The target is a nuclear transport factor 2 domain-containing protein from Mastigocoleus.

Target sequence: MENFVPSTLQSEGINELTISRYFQTMNTGEFHLTAELFGESGVMYPPCGEAVVGGEAILNYLEKEAQGIKAYPRQSITGNTASGNSRFQVTGKVKTPWFGLNVLWDFALGENKEIISAKVKVLASPKGLLSIG

Starting minibinder sequence: NITIEEVEKIAYEVLKDLKFNKKELKEFVKFLKKDDKEFKKAFQKAQKNGSNPSLARFYGMGILYRAASKFKLSDDQLQKLFVKLKKKIKEKLQ

The two are predicted to dock like this:
């Protein structure tokens, strides 16, 4: 069974348009477009703080907390949640004007390709997806 | 507004929850201040143009992230430090 997601980046490793648009709009600072990728009750779990529910709250959070952040996805794999929704785990880096962080993004998408949840976890060291437990 | 010095103090308070030798912590803090001069200059420049809680948090997160890398903290340990940092910064600004 050779069904591993390749370690190559976006053009070869991230095939889901919603996920690609998440990173694209985050990186251009078009946070209203980022927020629109979430479903009506979609949830963002930031690396520090409480869950943010719904597009308006997500937009407000991103405008306040994510200015100047660039996301550089490097590896992704696909799977399913326990409820059967598509799941995408992405590792890479987030860069601020001052430093970079290793990050895991864990996305769940619904039937209409909307983001149901996006969880962001800061990793203490660089990791490949097969080493994340 | 919050100053660089206040953010550094908060980050070091958060680091005290870790079981470091006090000497090791002091040497690490001294090392970061020396090695982070370009980082500190960039933060000070941004602060002159208008500081906010997010800017202060990013500077403090940088300190905690380097500590986590040097002392090989787990991902969960680092996450807990970030949560504490954010909480303490919010309390300082209230």
């Amino acid at each position: 069974m050779e069904n591993f997601v390749p370690s190559t980046l976006q053009s070869e490793g991230i095939n889901e348009l919603t996920i690609s648009r998440y990173f694209q709009t985050m990186n251009t600072g078009e946070f209203h477009l980022t927020a629109e990728l979430f479903g009506e009750s979609g949830v963002m779990y930031p690396p520090c703080g409480e869950a943010v529910v719904g597009g308006e709250a997500i937009l407000n959070y991103l405008e306040k907390e994510a200015q100047g952040i660039k996301a550089y996805p490097r590896q992704s794999i696909t799977g399913n949640t326990a409820s059967g929704n598509s799941r995408f785990q992405v590792t890479g880096k987030v860069k601020t004007p001052w430093f970079g962080l290793n990050v895991l993004w864990d996305f769940a998408l619904g039937e209409n390709k909307e983001i149901i949840s996006a969880k962001v976890k800061v990793l203490a060291s660089p990791k490949g997806l097969l080493s994340i437990g | 507004n919050i100053t660089i010095e206040e953010v550094e103090k908060i980050a070091y308070e958060v680091l005290k929850d870790l079981k470091f030798n006090k000497k090791e912590l002091k040497e690490f803090v001294k090392f970061l201040k020396k090695d982070d001069k370009e980082f500190k200059k960039a933060f000070q420049k941004a602060q002159k143009n208008g500081s906010n809680p997010s800017l202060a948090r990013f500077y403090g997160m940088g300190i905690l992230y380097r500590a986590a890398s040097k002392f090989k903290l787990s991902d969960d340990q680092l996450q807990k430090l970030f949560v504490k940092l954010k909480k303490k910064i919010k309390e300082k600004l209230q």

Every structure and outcome here comes from computational prediction, not from laboratory measurement.

## Ser54 and Asp75

Problem: What happens when the starting binder, the first incumbent, takes serine 54 to glutamine and aspartate 75 to methionine?

Solution: A large predicted loss follows. The binder's Ser54 hydrogen-bonds to the target's Lys64 backbone, while Asp75 touches target Leu123, bonds to the Ala124 backbone and pairs with Lys127. Methionine cannot form that salt bridge, but the mutant cannot be placed reliably, and neither mutation can be singled out.

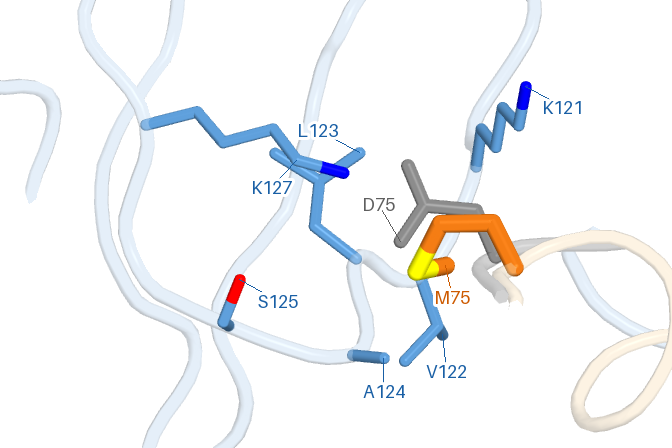
Aspartate 75 to methionine, overlaid on the earlier pose, with the old side chain gray, the new one orange and target residues, including Leu123, Ala124 and Lys127, blue. Here and below, any dashes link polar atoms that lie close in one sampled model; the text goes by what most predictions agree on, which may be fewer bonds.

## Leu55

Problem: How does leucine 55 to phenylalanine, in binder helix 4, fare?

Solution: The prediction is essentially unchanged, so the incumbent stays. Both side chains rest against target Trp98, suggesting that either hydrophobic shape serves. A new hydrogen bond from binder Lys45 to the target's Pro97 backbone brings no evident benefit.

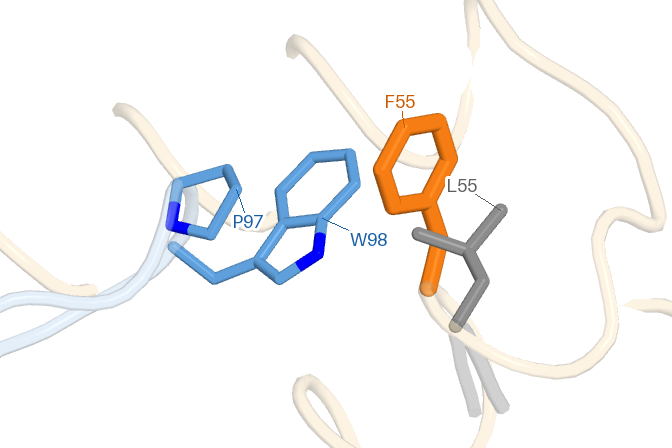
Leucine 55 to phenylalanine beside target Pro97 and Trp98.

## Phe58

Problem: What does phenylalanine 58 to tryptophan do in the same helix?

Solution: It brings a predicted gain and becomes the incumbent. Tryptophan keeps phenylalanine's contacts with target Ile69, Trp98 and Phe99, reaches Thr96 and hydrogen-bonds to the Glu65 backbone. Its larger ring and NH donor probably suit this hydrophobic patch with a polar edge. Elsewhere, binder Met61 meets target Pro47, and binder Lys86 pairs with target Glu50.

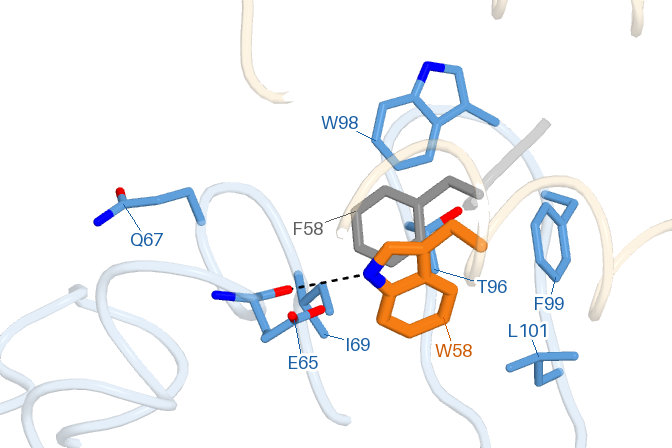
Phenylalanine 58 to tryptophan among target Glu65, Ile69, Thr96, Trp98 and Phe99.

## Ser54 and Leu55

Problem: With Trp58 in the binder, what comes of serine 54 to alanine plus leucine 55 to phenylalanine?

Solution: Little change is predicted, and neither is kept. Alanine still touches target Glu65 but lacks serine's hydrogen bond to it, while phenylalanine again stands in for leucine against target Trp98. The serine hydroxyl appears dispensable in this setting.

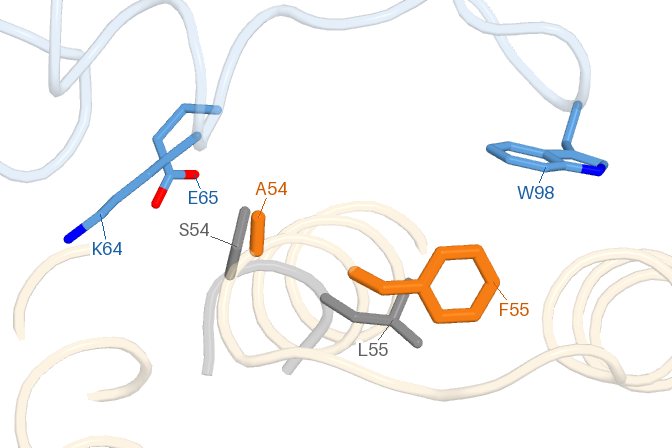
Serine 54 to alanine and leucine 55 to phenylalanine, with target Lys64, Glu65 and Trp98.

## Phe39 and Asp75

Problem: How does the binder respond to phenylalanine 39 to tyrosine in helix 3 and aspartate 75 to asparagine in helix 5?

Solution: The pair gives a predicted loss. Tyrosine gives up phenylalanine's contact with target Phe99. Asparagine still holds target Leu123 and the Ala124 backbone but, being neutral, forfeits the salt bridge to Lys127. Either change could be responsible.

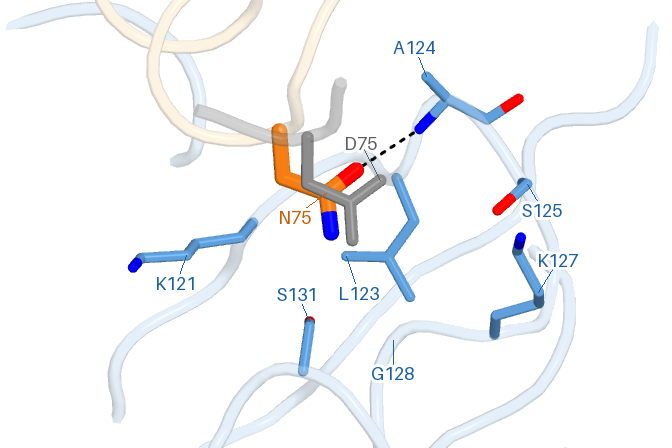
Aspartate 75 to asparagine near target Leu123, Ala124 and Lys127.

## Gly62 and Tyr65

Problem: What follows from glycine 62 to tyrosine and tyrosine 65 to alanine, both in helix 4?

Solution: A large predicted gain makes this mutant the incumbent. Where glycine only grazes target Phe99, Tyr62 lies against both Phe99 and Leu101. Ala65 surrenders tyrosine's hydrogen bonds to target Asn102 and most of its contact with Leu101 and Val122. Binder Trp58 shifts from target Thr96 and Trp98 to Val94 and Leu101, and binder Ala42 meets Trp98. Moving the ring one helical turn may improve the fit, though neither mutation is tested alone.

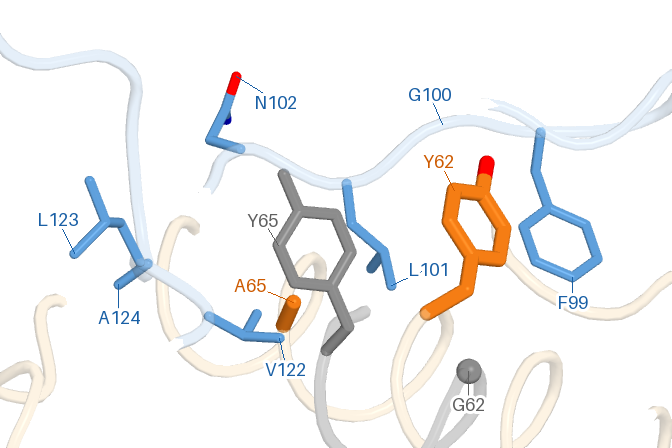
Glycine 62 to tyrosine and tyrosine 65 to alanine, facing target Phe99, Leu101, Asn102 and Val122.

## Phe82

Problem: In the binder now carrying Trp58, Tyr62 and Ala65, what is the effect of phenylalanine 82 to leucine?

Solution: The result is a predicted loss. Both residues reach from helix 5 to target Val122, but the smaller leucine may cover it less fully than a broad ring does.

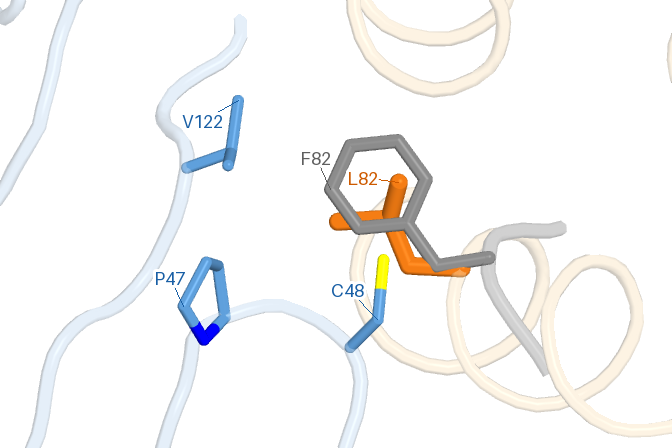
Phenylalanine 82 to leucine with target Pro47, Cys48 and Val122.

## Lys45 and Ile89

Problem: What about lysine 45 to asparagine in helix 3 with isoleucine 89 to valine in helix 5?

Solution: Together they cause a large predicted loss. Neither position holds the target consistently before or after, so the contacts do not explain it. Both new residues generally favor helices less, which might unsettle the binder's fold.

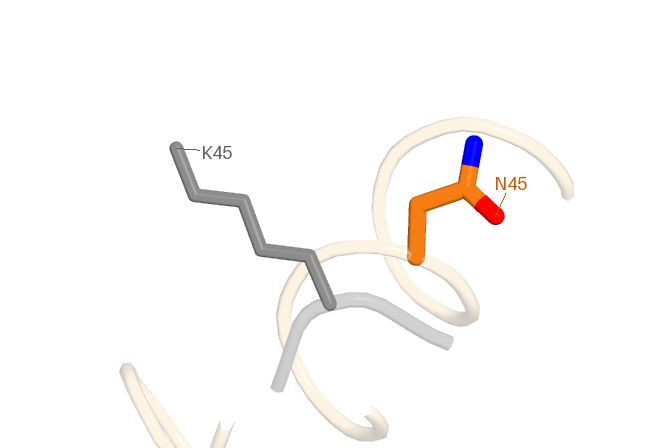
Lysine 45 to asparagine, with the old binder overlaid on the new pose and no target residue nearby.

## Ser69

Problem: Where does serine 69 to glutamate, in helix 4, leave the design?

Solution: It suffers a large predicted loss. Either residue only brushes target Ala124, but binder Ser54 loses its hydrogen bond to target Glu65, and binder Lys86 leaves target Gly49. A longer, charged side chain may be hard to accommodate beside the Ala124 loop.

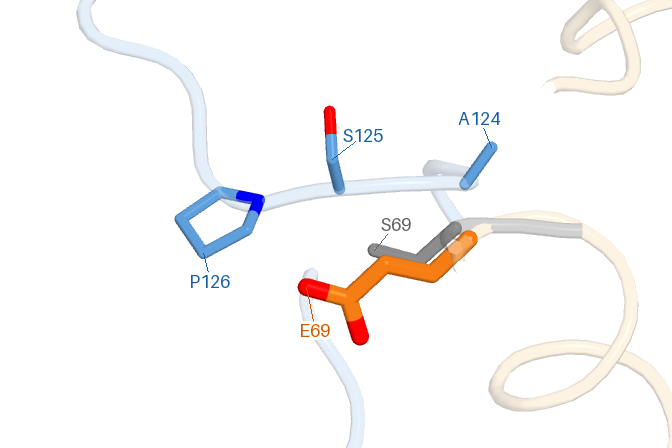
Serine 69 to glutamate beside target Ala124, Ser125 and Pro126.

## Lys45 and Ser51

Problem: How does lysine 45 to asparagine fare alongside serine 51 to aspartate in helix 4?

Solution: A loss is predicted. Unlike lysine, Asn45 settles against target Trp98, while binder position 51 has no lasting target contact either way. The bond from binder Ser54 to target Glu65 disappears, but its earlier dispensability makes that a weak explanation.

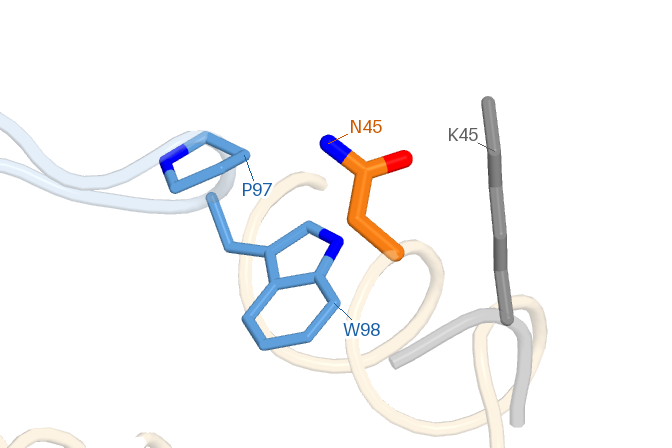
Lysine 45 to asparagine near target Pro97 and Trp98, with the old binder overlaid on the new pose.

## Ala46 and Phe82

Problem: What results from alanine 46 to isoleucine in helix 3, combined with phenylalanine 82 to leucine?

Solution: This mutant shows a predicted loss. Isoleucine reaches target Trp98, which alanine does not, and leucine retains the contact with target Val122. Leu82 is already unfavorable alone, and the added hydrophobic contact does not rescue it.

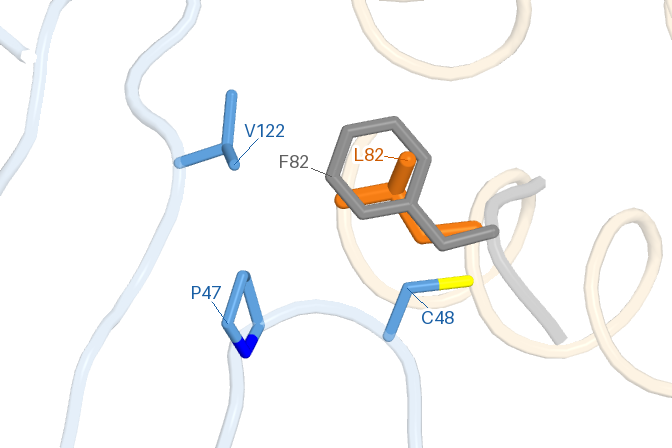
Phenylalanine 82 to leucine near target Pro47, Cys48 and Val122.

## Ser51

Problem: What does serine 51 to aspartate do by itself?

Solution: The predicted loss is large. Neither residue engages the target steadily, yet binder Phe39 leaves target Phe99 and binder Asp76 loses its salt bridge to target Lys121. The effect seems indirect, and the contacts leave unclear why the loss is milder alongside Asn45.

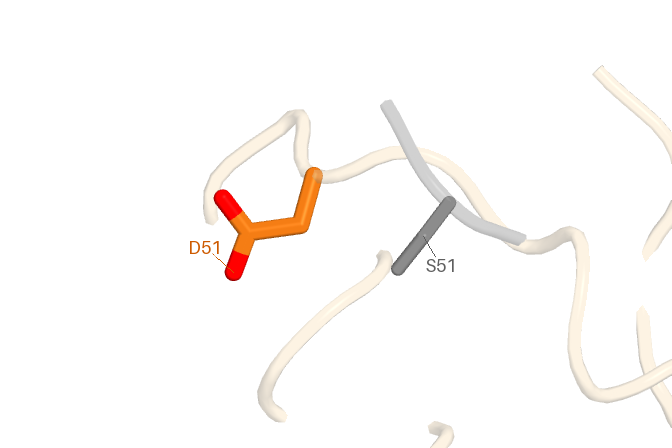
Serine 51 to aspartate, with the old binder overlaid on the new pose and no target residue close enough to draw.

## Lys19 and Ala67

Problem: How do lysine 19 to glycine, in a binder loop, and alanine 67 to methionine, in helix 4, affect the design?

Solution: The prediction stays about level, and the incumbent is retained. Neither position has a persistent partner on the target, before or after, which may be why the pair is tolerated.

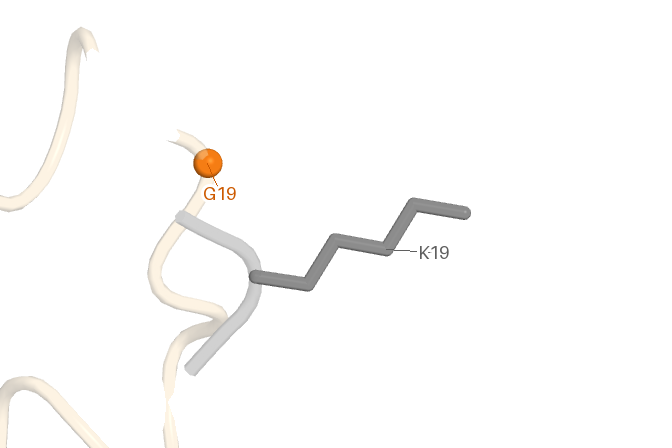
Lysine 19 to glycine, with the old binder overlaid on the new pose and no target residue in range.

## Ala46

Problem: What happens with alanine 46 to isoleucine alone?

Solution: It produces a predicted loss. Isoleucine gains contacts that alanine lacks, with target Trp98 and Phe99, but binder Phe39 loses those same partners. The salt bridge from binder Asp76 to target Lys121 also goes. The extra bulk appears to displace existing packing.

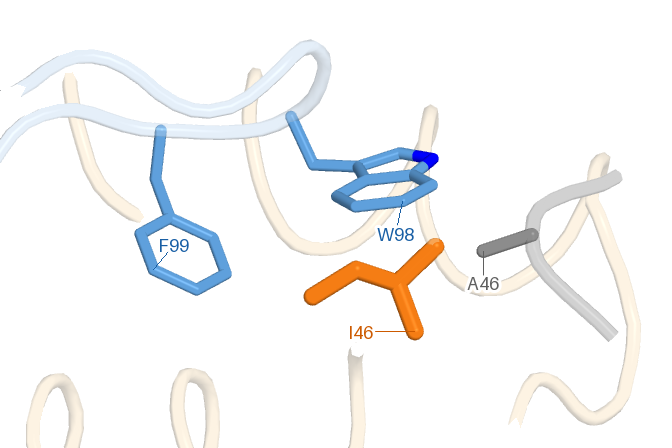
Alanine 46 to isoleucine beside target Trp98 and Phe99, with the old binder overlaid on the new pose.

## Leu55 and Arg57

Problem: What is the outcome of leucine 55 to isoleucine and arginine 57 to lysine in helix 4?

Solution: The combination ends in a predicted loss. Binder position 55 still touches target Trp98, and position 57 still pairs with target Glu65, so the contacts offer no clear cause. Isoleucine's branching may suit the helix less, or lysine may grip the carboxylate less well than arginine.

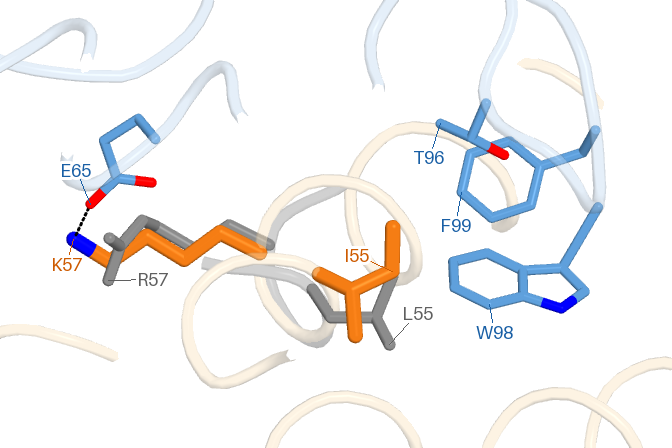
Leucine 55 to isoleucine and arginine 57 to lysine, with target Glu65, Trp98 and Phe99.

## Ala42

Problem: How does alanine 42 to isoleucine, in helix 3, compare with the incumbent?

Solution: A large loss is predicted. Alanine already sits against target Trp98, and isoleucine extends to Phe99 as well. Binder Phe39 and Tyr59 both lose Phe99, however, and binder Asp76 parts from target Lys121. A small residue here probably lets the surrounding rings close in.

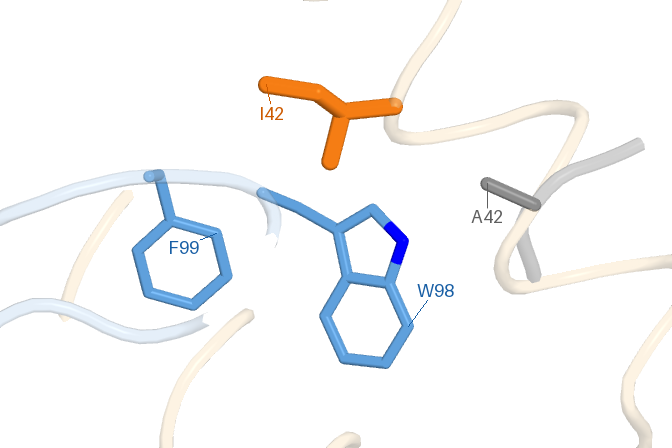
Alanine 42 to isoleucine by target Trp98 and Phe99, with the old binder overlaid on the new pose.

## Tyr62

Problem: What comes of tyrosine 62 to isoleucine in helix 4?

Solution: The mutation carries a large predicted loss. Isoleucine touches the same target residues, Phe99 and Leu101, while binder Ser54 loses its bond to target Glu65. Hydrophobicity alone seems insufficient here, and tyrosine's reach and flat ring probably matter.

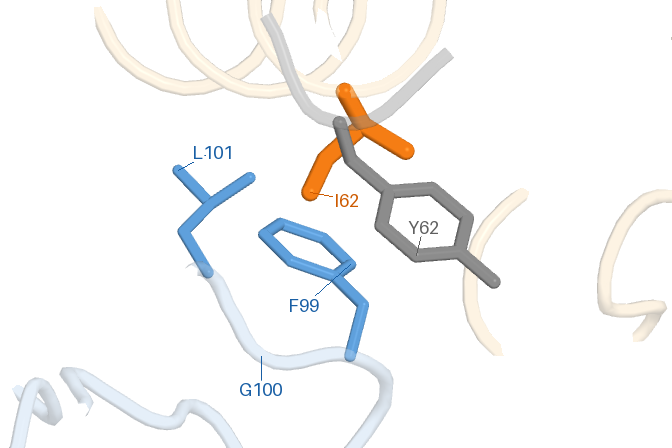
Tyrosine 62 to isoleucine facing target Phe99, Gly100 and Leu101.

## Gln79

Problem: What does glutamine 79 to asparagine do in helix 5?

Solution: It yields a predicted loss. Glutamine only skims target Pro47 and Lys121, whereas the shorter asparagine rests against Lys121. That closer contact does not account for the result.

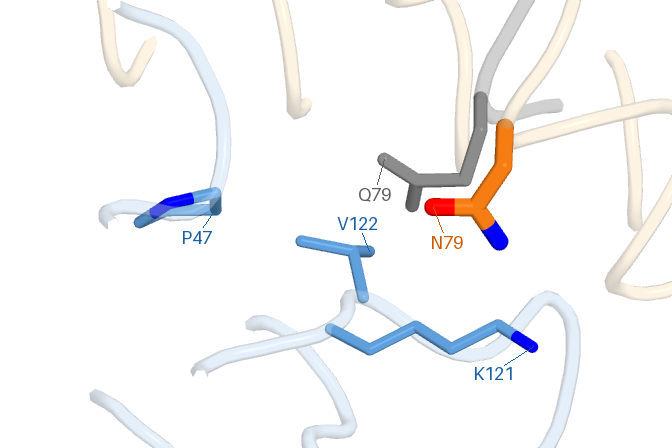
Glutamine 79 to asparagine near target Pro47, Lys121 and Val122.

## What the target wants

The best design carries phenylalanine 58 to tryptophan, glycine 62 to tyrosine and tyrosine 65 to alanine. It shows a large predicted gain over the start, with a confidently modelled interface.

Final sequence: NITIEEVEKIAYEVLKDLKFNKKELKEFVKFLKKDDKEFKKAFQKAQKNGSNPSLARWYGMYILARAASKFKLSDDQLQKLFVKLKKKIKEKLQ

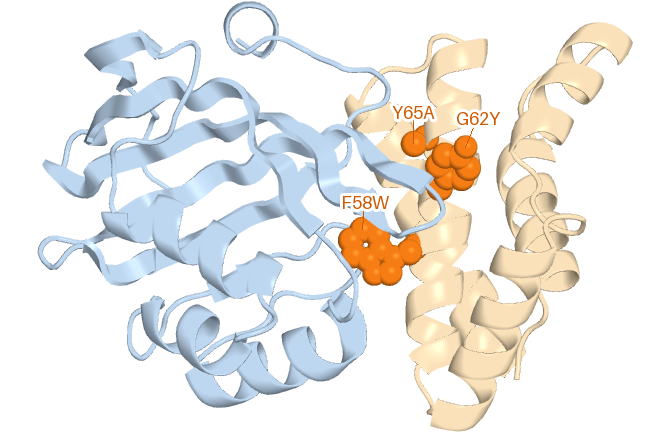
The final complex, with the target pale blue, the binder pale orange and side chains that differ from the start as orange spheres.

The predictions favor large aromatics on binder helix 4 against the target's hydrophobic patch. Trp58 covers target Ile69, Val94, Phe99 and Leu101 and bonds to the Glu65 backbone. Binder Tyr62, accompanied by a small Ala65, also lies on Phe99 and Leu101. Around this core, binder Phe39, Leu55 and Tyr59 enclose the target's Trp98 and Phe99 loop, with phenylalanine also tolerated at 55. At binder position 82, phenylalanine is preferred to leucine against target Val122.

The favored design also matches charges, pairing binder Arg57, Asp75 and Asp76 with target Glu65, Lys127 and Lys121 respectively, although no mutant isolates these salt bridges.

On the binder, the predictions argue against isoleucine in place of Ala42, Ala46 or Tyr62, acidic residues at 51 and 69, and shortening Gln79. Extra contact with target Trp98 and Phe99 brings no predicted benefit when it comes at the expense of rings already packed there.